The target is BRCA1-associated RING domain protein 1-like from Ziziphus jujuba.

Target sequence: MDGELYNAAIDGLSDHNLIGNADNIRSSGQNNTILHIAAISGKLRRLEEDDYLLRFLYEQNNEGNTPFHIASKLGHLETVRILVEMARKTDVEQNKRLLIMQNNEKDTVLHEAVSHNHLEVVKLLIERTPIWLP

Starting minibinder sequence: PSSSEDLKELKRQLQRFIEAIQLVSESFEEYLKDNDENAEENYLKKKEAAEDARDRFREALEEIEKKQ

Here is the predicted structure of the unmutated complex.
Amino acid sequence: MDGELYNAAIDGLSDHNLIGNADNIRSSGQNNTILHIAAISGKLRRLEEDDYLLRFLYEQNNEGNTPFHIASKLGHLETVRILVEMARKTDVEQNKRLLIMQNNEKDTVLHEAVSHNHLEVVKLLIERTPIWLP
Amino acid sequence: PSSSEDLKELKRQLQRFIEAIQLVSESFEEYLKDNDENAEENYLKKKEAAEDARDRFREALEEIEKKQ
Repeated sequence: MDGELYNAAIDGLSDHNLIGNADNIRSSGQNNTILHIAAISGKLRRLEEDDYLLRFLYEQNNEGNTPFHIASKLGHLETVRILVEMARKTDVEQNKRLLIMQNNEKDTVLHEAVSHNHLEVVKLLIERTPIWLP
Repeated sequence: PSSSEDLKELKRQLQRFIEAIQLVSESFEEYLKDNDENAEENYLKKKEAAEDARDRFREALEEIEKKQ
């Protein structure tokens, strides 16, 4: 991954000029997308009109973690809030359920939040994330 | 019970909730395929069960918060 793109992701993806061509770009270590890296930093900015970041929601790194798993594991509450809003927008359209996706340890995002004692993240997840189709 | 026992109960209710959500997803897929009253009724039952499981998980979380 290009250092300029990596720094933008660490800084929360606030520079949209750099992210438009990041679809197949992953870190060499854990195979992280730019959204995984933003989730690690906890600095993810608000969702933009283009919704470009939505394409990375279901991507799993070498540990099987989605960006959602990472933010929940690390307790980055505001980042989890943004990811929940993205999930509300996309789970219906993609016929997917981010809440039930499992990493390589068979853990969901809720398992990560509970296991790492991030109770505010747990509350946010059960109150705000769509659980079923209407 | 101790905080260890409360955490075990929370994890247990979490597992039940996750399983309930998975059953909703599976029953909805069957409803989309068959599009009949039996498949719809099964989906709605699973949806109600998932709501109940969420409430039990929330209660377990509240028990932990009371003891902080």

All structures and effects on binding described here are computed estimates, and none has been tested by experiment.

Trial 1 makes the binder substitutions D34E/D36T/K47A/F57H, which are predicted to be strongly deleterious. In the starting design, F57 on helix 2 packs against target V122 and I126, K47 hydrogen-bonds to the backbone of target P134, and D34 and D36 make no lasting contact. The variant cannot be placed reliably on the target. A polar histidine on an aliphatic patch is a plausible cause, although the effects cannot be separated. The starting design remains the parent, the design each trial builds on and is compared with.

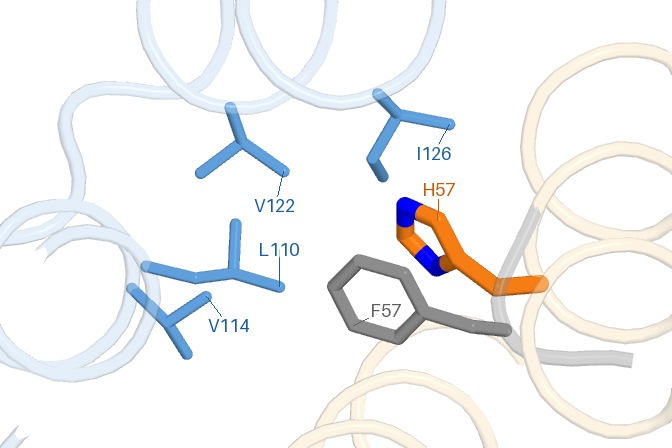
F57H near target L110, V114, V122 and I126, with the old side chain in gray, the new one in orange and target residues in blue. Each close-up shows one of several predicted models, with close polar atoms joined by dashes; the text counts only contacts that most of the models share.

Trial 2, L14Q/E51K, is far less likely to bind, by the model. The parent's L14, on helix 1, lies against target L110, H111 and V114, and its E51 rests on target W132. No dependable complex emerges. Glutamine may be hard to bury in this largely nonpolar site, but the charge reversal at position 51 could also contribute.

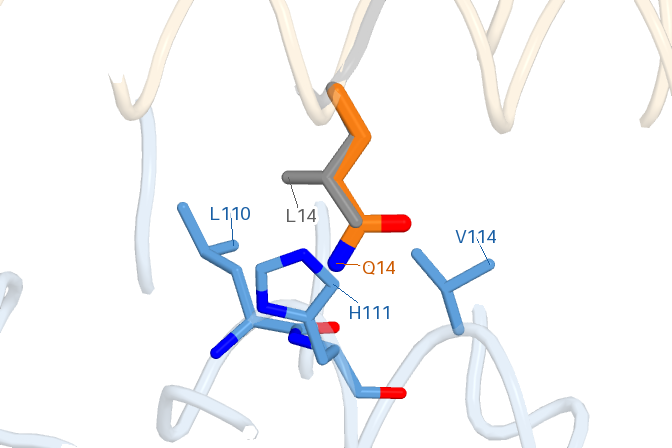
L14Q, laid onto the parent's pose, near target L110, H111 and V114.

In trial 3, Y43E is predicted to be deleterious. Binder Y43 only grazes target L133 and P134, yet the variant's binding mode becomes uncertain. So light a contact explains little, though a negative charge may be unwelcome beside these nonpolar residues.

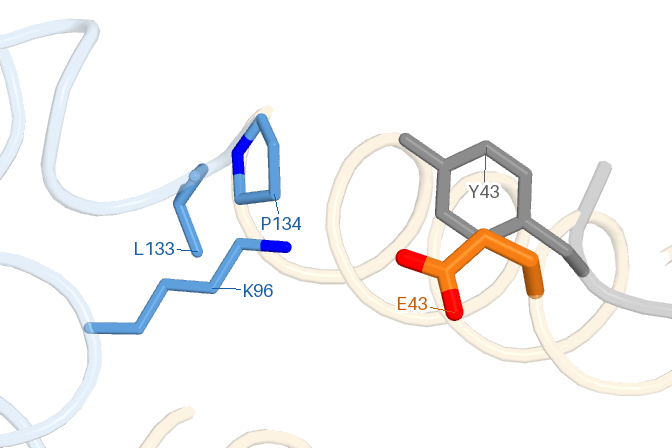
Y43E near target K96, L133 and P134.

Trial 4 tests F17M/Y43F/L61A, and binding becomes much less likely in the model. Besides removing the hydroxyl of Y43, it alters two hydrophobic contacts, binder F17 with target L110 and I131, and binder L61 with target L119, V122 and K123. No reliable pose remains, perhaps because flexible methionine and small alanine cover these surfaces poorly.

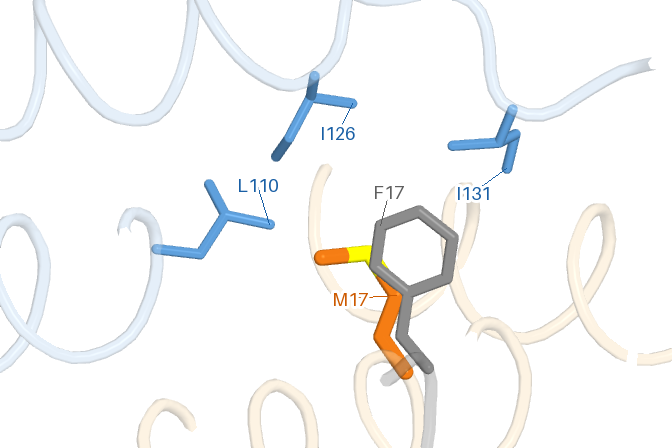
F17M near target L110, I126 and I131.

K45R, in trial 5, is predicted to be beneficial. Neither lysine nor arginine at this helix 2 position keeps a contact with the target, so the interface offers no explanation. The variant becomes the parent.

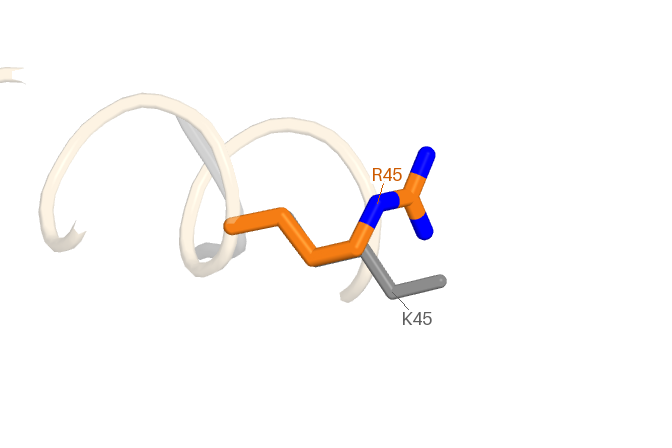
K45R, with no target residue close enough to be drawn.

Trial 6 adds S2T/Q15D/Y43L and is more likely to bind, by the model. Binder T2 brushes target N117 and L119, where serine had no steady contact. D15 keeps the hydrogen bond that Q15 made to target H111, and a carboxylate is a good acceptor for a histidine. L43 gives up the tyrosine's faint contact with target W132 and L133. No substitution can be credited alone, and all three are carried forward.

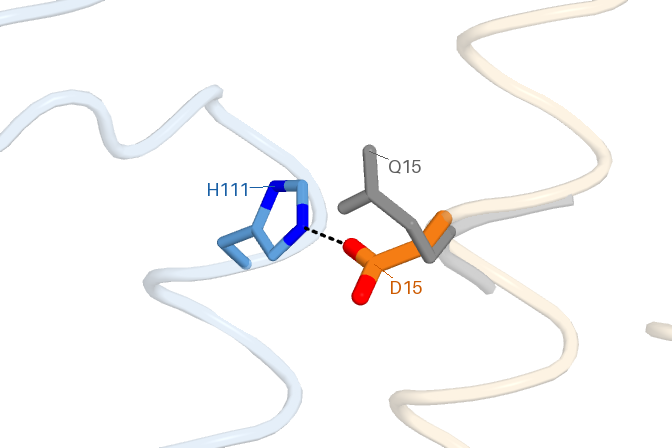
Q15D near target H111.

For F57Y, in trial 7, the prediction is strongly deleterious. The parent's phenylalanine sits on target V122 and I126, and one added hydroxyl leaves the model without a trustworthy complex. As with histidine in trial 1, the likely inference is that this site has no room or hydrogen-bond partner for a polar ring.

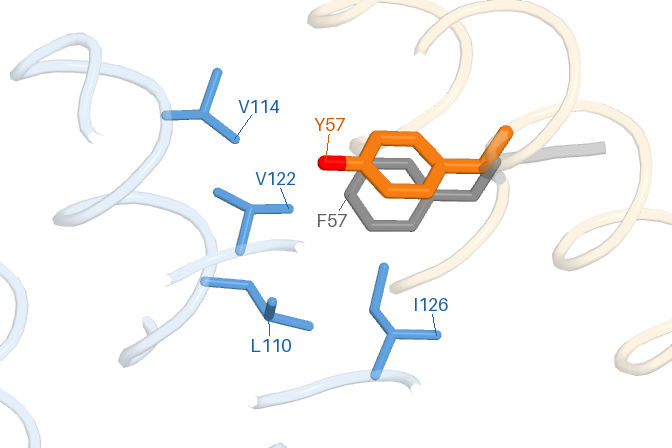
F57Y near target L110, V114, V122 and I126.

Trial 8, T2D/I18Y/Q68I, lowers the modeled likelihood of binding. Binder I18 packs on target T108, whereas Y18 spreads over T108, L110 and H111 and hydrogen-bonds to T108 and the L99 backbone. D2 loses the threonine's light contacts, and position 68 still just reaches target L119. Elsewhere, binder L7 and F57 gain target N117 and V114, respectively, but binder I21 and Q22 leave target I100, and binder A50 leaves target W132. The bulky tyrosine may win its local contacts by shifting the helices out of a better fit.

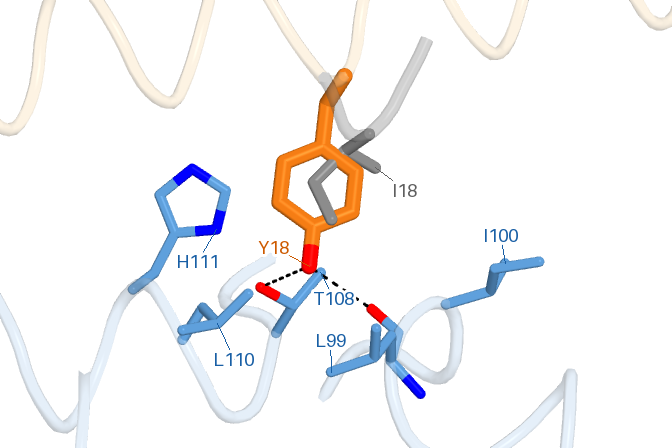
I18Y near target L99, I100, T108, L110 and H111.

The K47L substitution of trial 9 is predicted to be deleterious. Binder K47 lightly touches target W132 and L133 in this parent. Leucine packs against W132, but binder E51 loses its own contact with that tryptophan. The added hydrophobicity thus seems only to trade one contact for another.

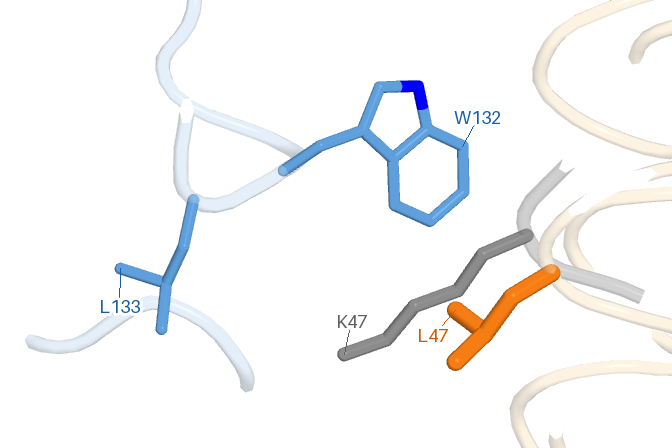
K47L near target W132 and L133.

With L10H/E65Q, trial 10 is much less likely to bind, by the model. The parent's L10 packs against target V114, while E65 only skims target K123. The variant has no well-defined placement. Losing the aliphatic fit at position 10 seems the larger disturbance, though it is not tested alone.

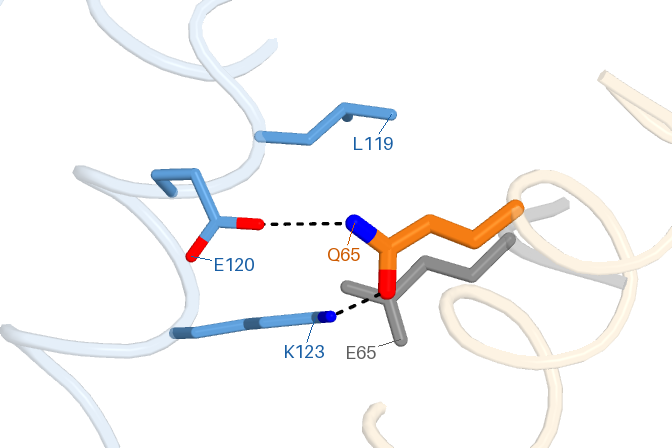
E65Q near target L119, E120 and K123.

Trial 11 introduces L10F/L61S, also predicted to be strongly deleterious. These binder leucines meet target V114 and target L119 and K123, respectively, and without them the model finds no convincing pose. Phenylalanine may be too bulky for the first site, and serine, like alanine in trial 4, too short for the second.

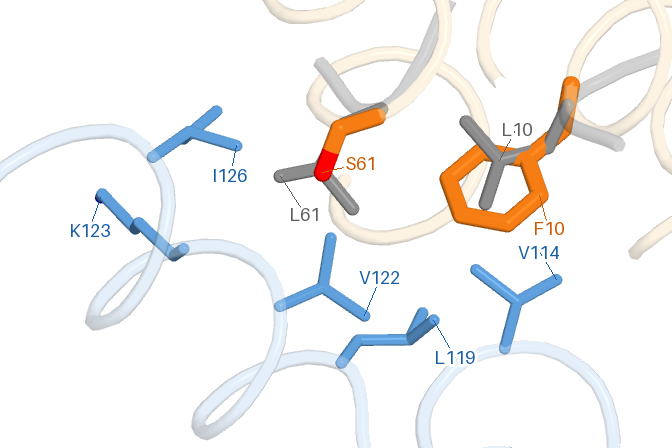
L61S and L10F, laid onto the parent's pose, near target V114, L119, V122, K123 and I126.

In trial 12, L10F/K11H/F28L/R54K sharply reduces the predicted likelihood of binding. Binder F10 still packs on target V114, and the light contact at position 11 moves from target H111 to V114. Position 28 shifts from target E93 to V92, and K54 packs on target I126 where arginine grazed I131. Binder F17 and I18 gain target I126 and L110, respectively, and binder E29 forms a salt bridge with target K96. These contacts do not account for the decline, although every variant so far that replaces L10 has fared poorly.

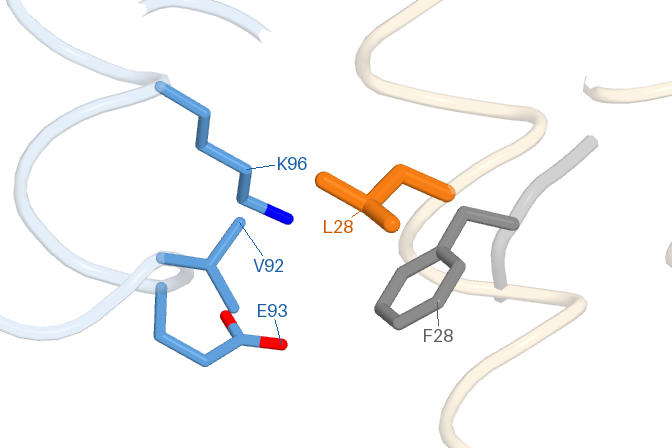
F28L near target V92, E93 and K96.

Trial 13 combines L14E/I21T/F28I and is predicted to be strongly deleterious. In the parent, L14 covers target L110, H111 and V114, I21 lies on target I100, and F28 lies on target E93. The variant cannot be positioned with confidence. Burying a charge at position 14 is probably costly, as the polar glutamine may have been in trial 2, and threonine also makes position 21 less hydrophobic.

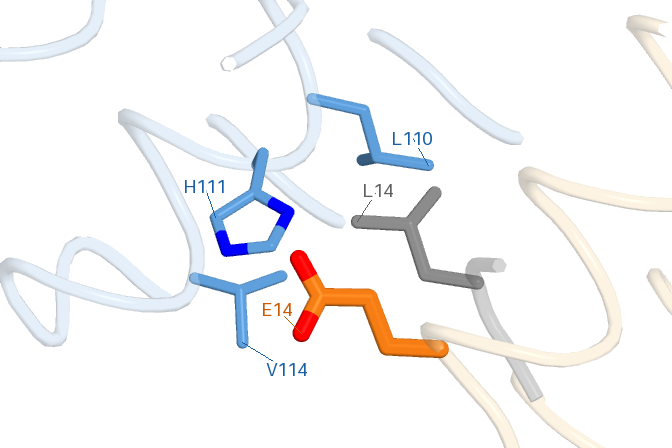
L14E near target L110, H111 and V114.

L7K/E19Q/S25D/L32R, in trial 14, is more likely to bind, by the model. Binder K7 retains the leucine's slight contact with target N117 but not with V114, and positions 19 and 32 stay clear of the target. Where S25 grazed target K96, D25 packs on target I100, although it also approaches the like charge of target E93. The gain could come from this packing or from replacing exposed leucines with charged residues. All four substitutions enter the parent.

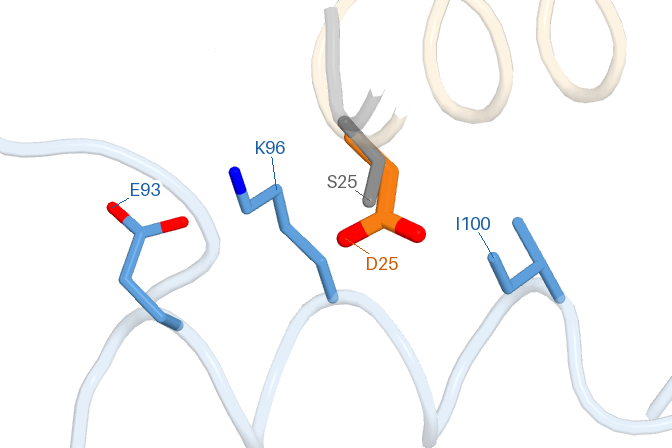
S25D near target E93, K96 and I100.

Trial 15 makes L14A/I18V, which is predicted to be beneficial. Binder A14 keeps only target H111 among the leucine's partners, while V18 retains target T108 and adds I100. Binder F17 gains target I126, and binder L61 loses target L119. Smaller nonpolar side chains may let helix 1 settle more closely, which would suggest that polarity, rather than loss of leucine, was the difficulty at position 14. The pair is carried forward together.

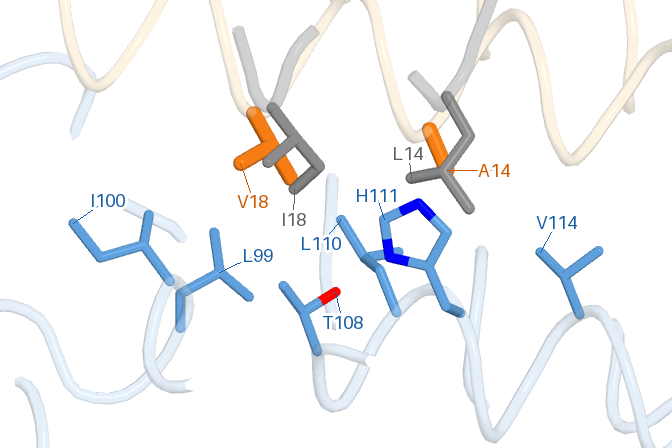
I18V and L14A near target L99, I100, T108, L110, H111 and V114.

The K11M/I21M/E29D/E65D set of trial 16 is predicted to be neutral. Binder M11 packs on target H111 and V114, which lysine only brushed, and position 21 moves from target R97 and I131 to W132 and L133. D65 exchanges a like-charge approach to target E120 for a salt bridge with K123, while position 29 goes from grazing target N95 to lying near the acidic E93. Binder L10, F17 and V18 gain target L119, L99 and H111, respectively, but binder A14, V18 and V24 lose target H111, I100 and W132. Gains and losses appear to cancel, and the parent is retained.

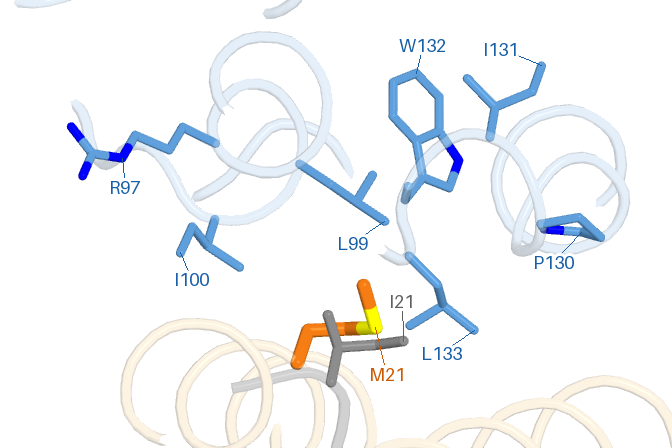
I21M near target R97, L99, I100, P130, I131, W132 and L133.

The best design is that of trial 15, carrying S2T/L7K/L14A/Q15D/I18V/E19Q/S25D/L32R/Y43L/K45R. It has a confidently modeled interface and is predicted to be far more likely to bind than the starting design.

Final sequence: PTSSEDKKELKRQADRFVQAIQLVDESFEEYRKDNDENAEENLLRKKEAAEDARDRFREALEEIEKKQ

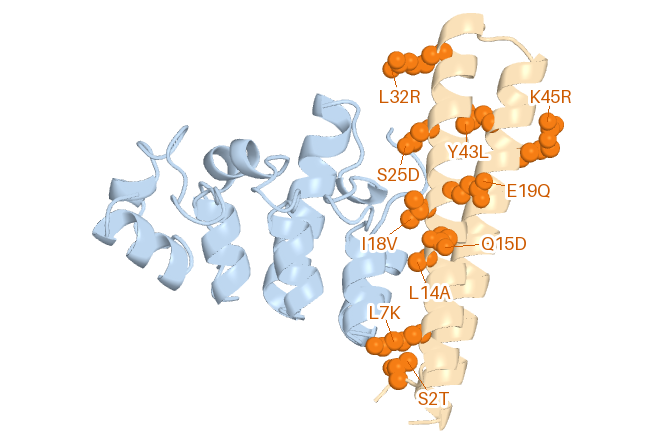
The final complex, with the target in pale blue, the binder in pale orange and side chains that differ from the start as orange spheres.

For this target, the predictions favor a closely fitted nonpolar core spanning both binder helices. Binder F57 lies on target L110, V122 and I126, and tolerates not even a hydroxyl. Around it, binder F17 meets target L110 and I126, binder L10 meets target V114, and binder L61 meets target V122 and K123. These three appear best left unchanged, though they were only varied in combinations. Small nonpolar residues are favored at binder positions 14 and 18, facing target H111, I100 and T108, while binder I21, V24, L43, K47, A50 and E51 cover the target's I131 and W132 region.

Polar contacts border this core in the final model. Binder D15 hydrogen-bonds to target H111, binder K7 to the backbone of target S115, and binder R54 to the backbone of target I126 and T129. Binder D25 and R58 form salt bridges with target R97 and E127, respectively. The predictions argue against polar groups at binder positions 10, 14 and 57, bulky rings at 10 and 18, short side chains at 61, glutamate at 43 and leucine at 47. They do not favor added contacts that displace existing ones.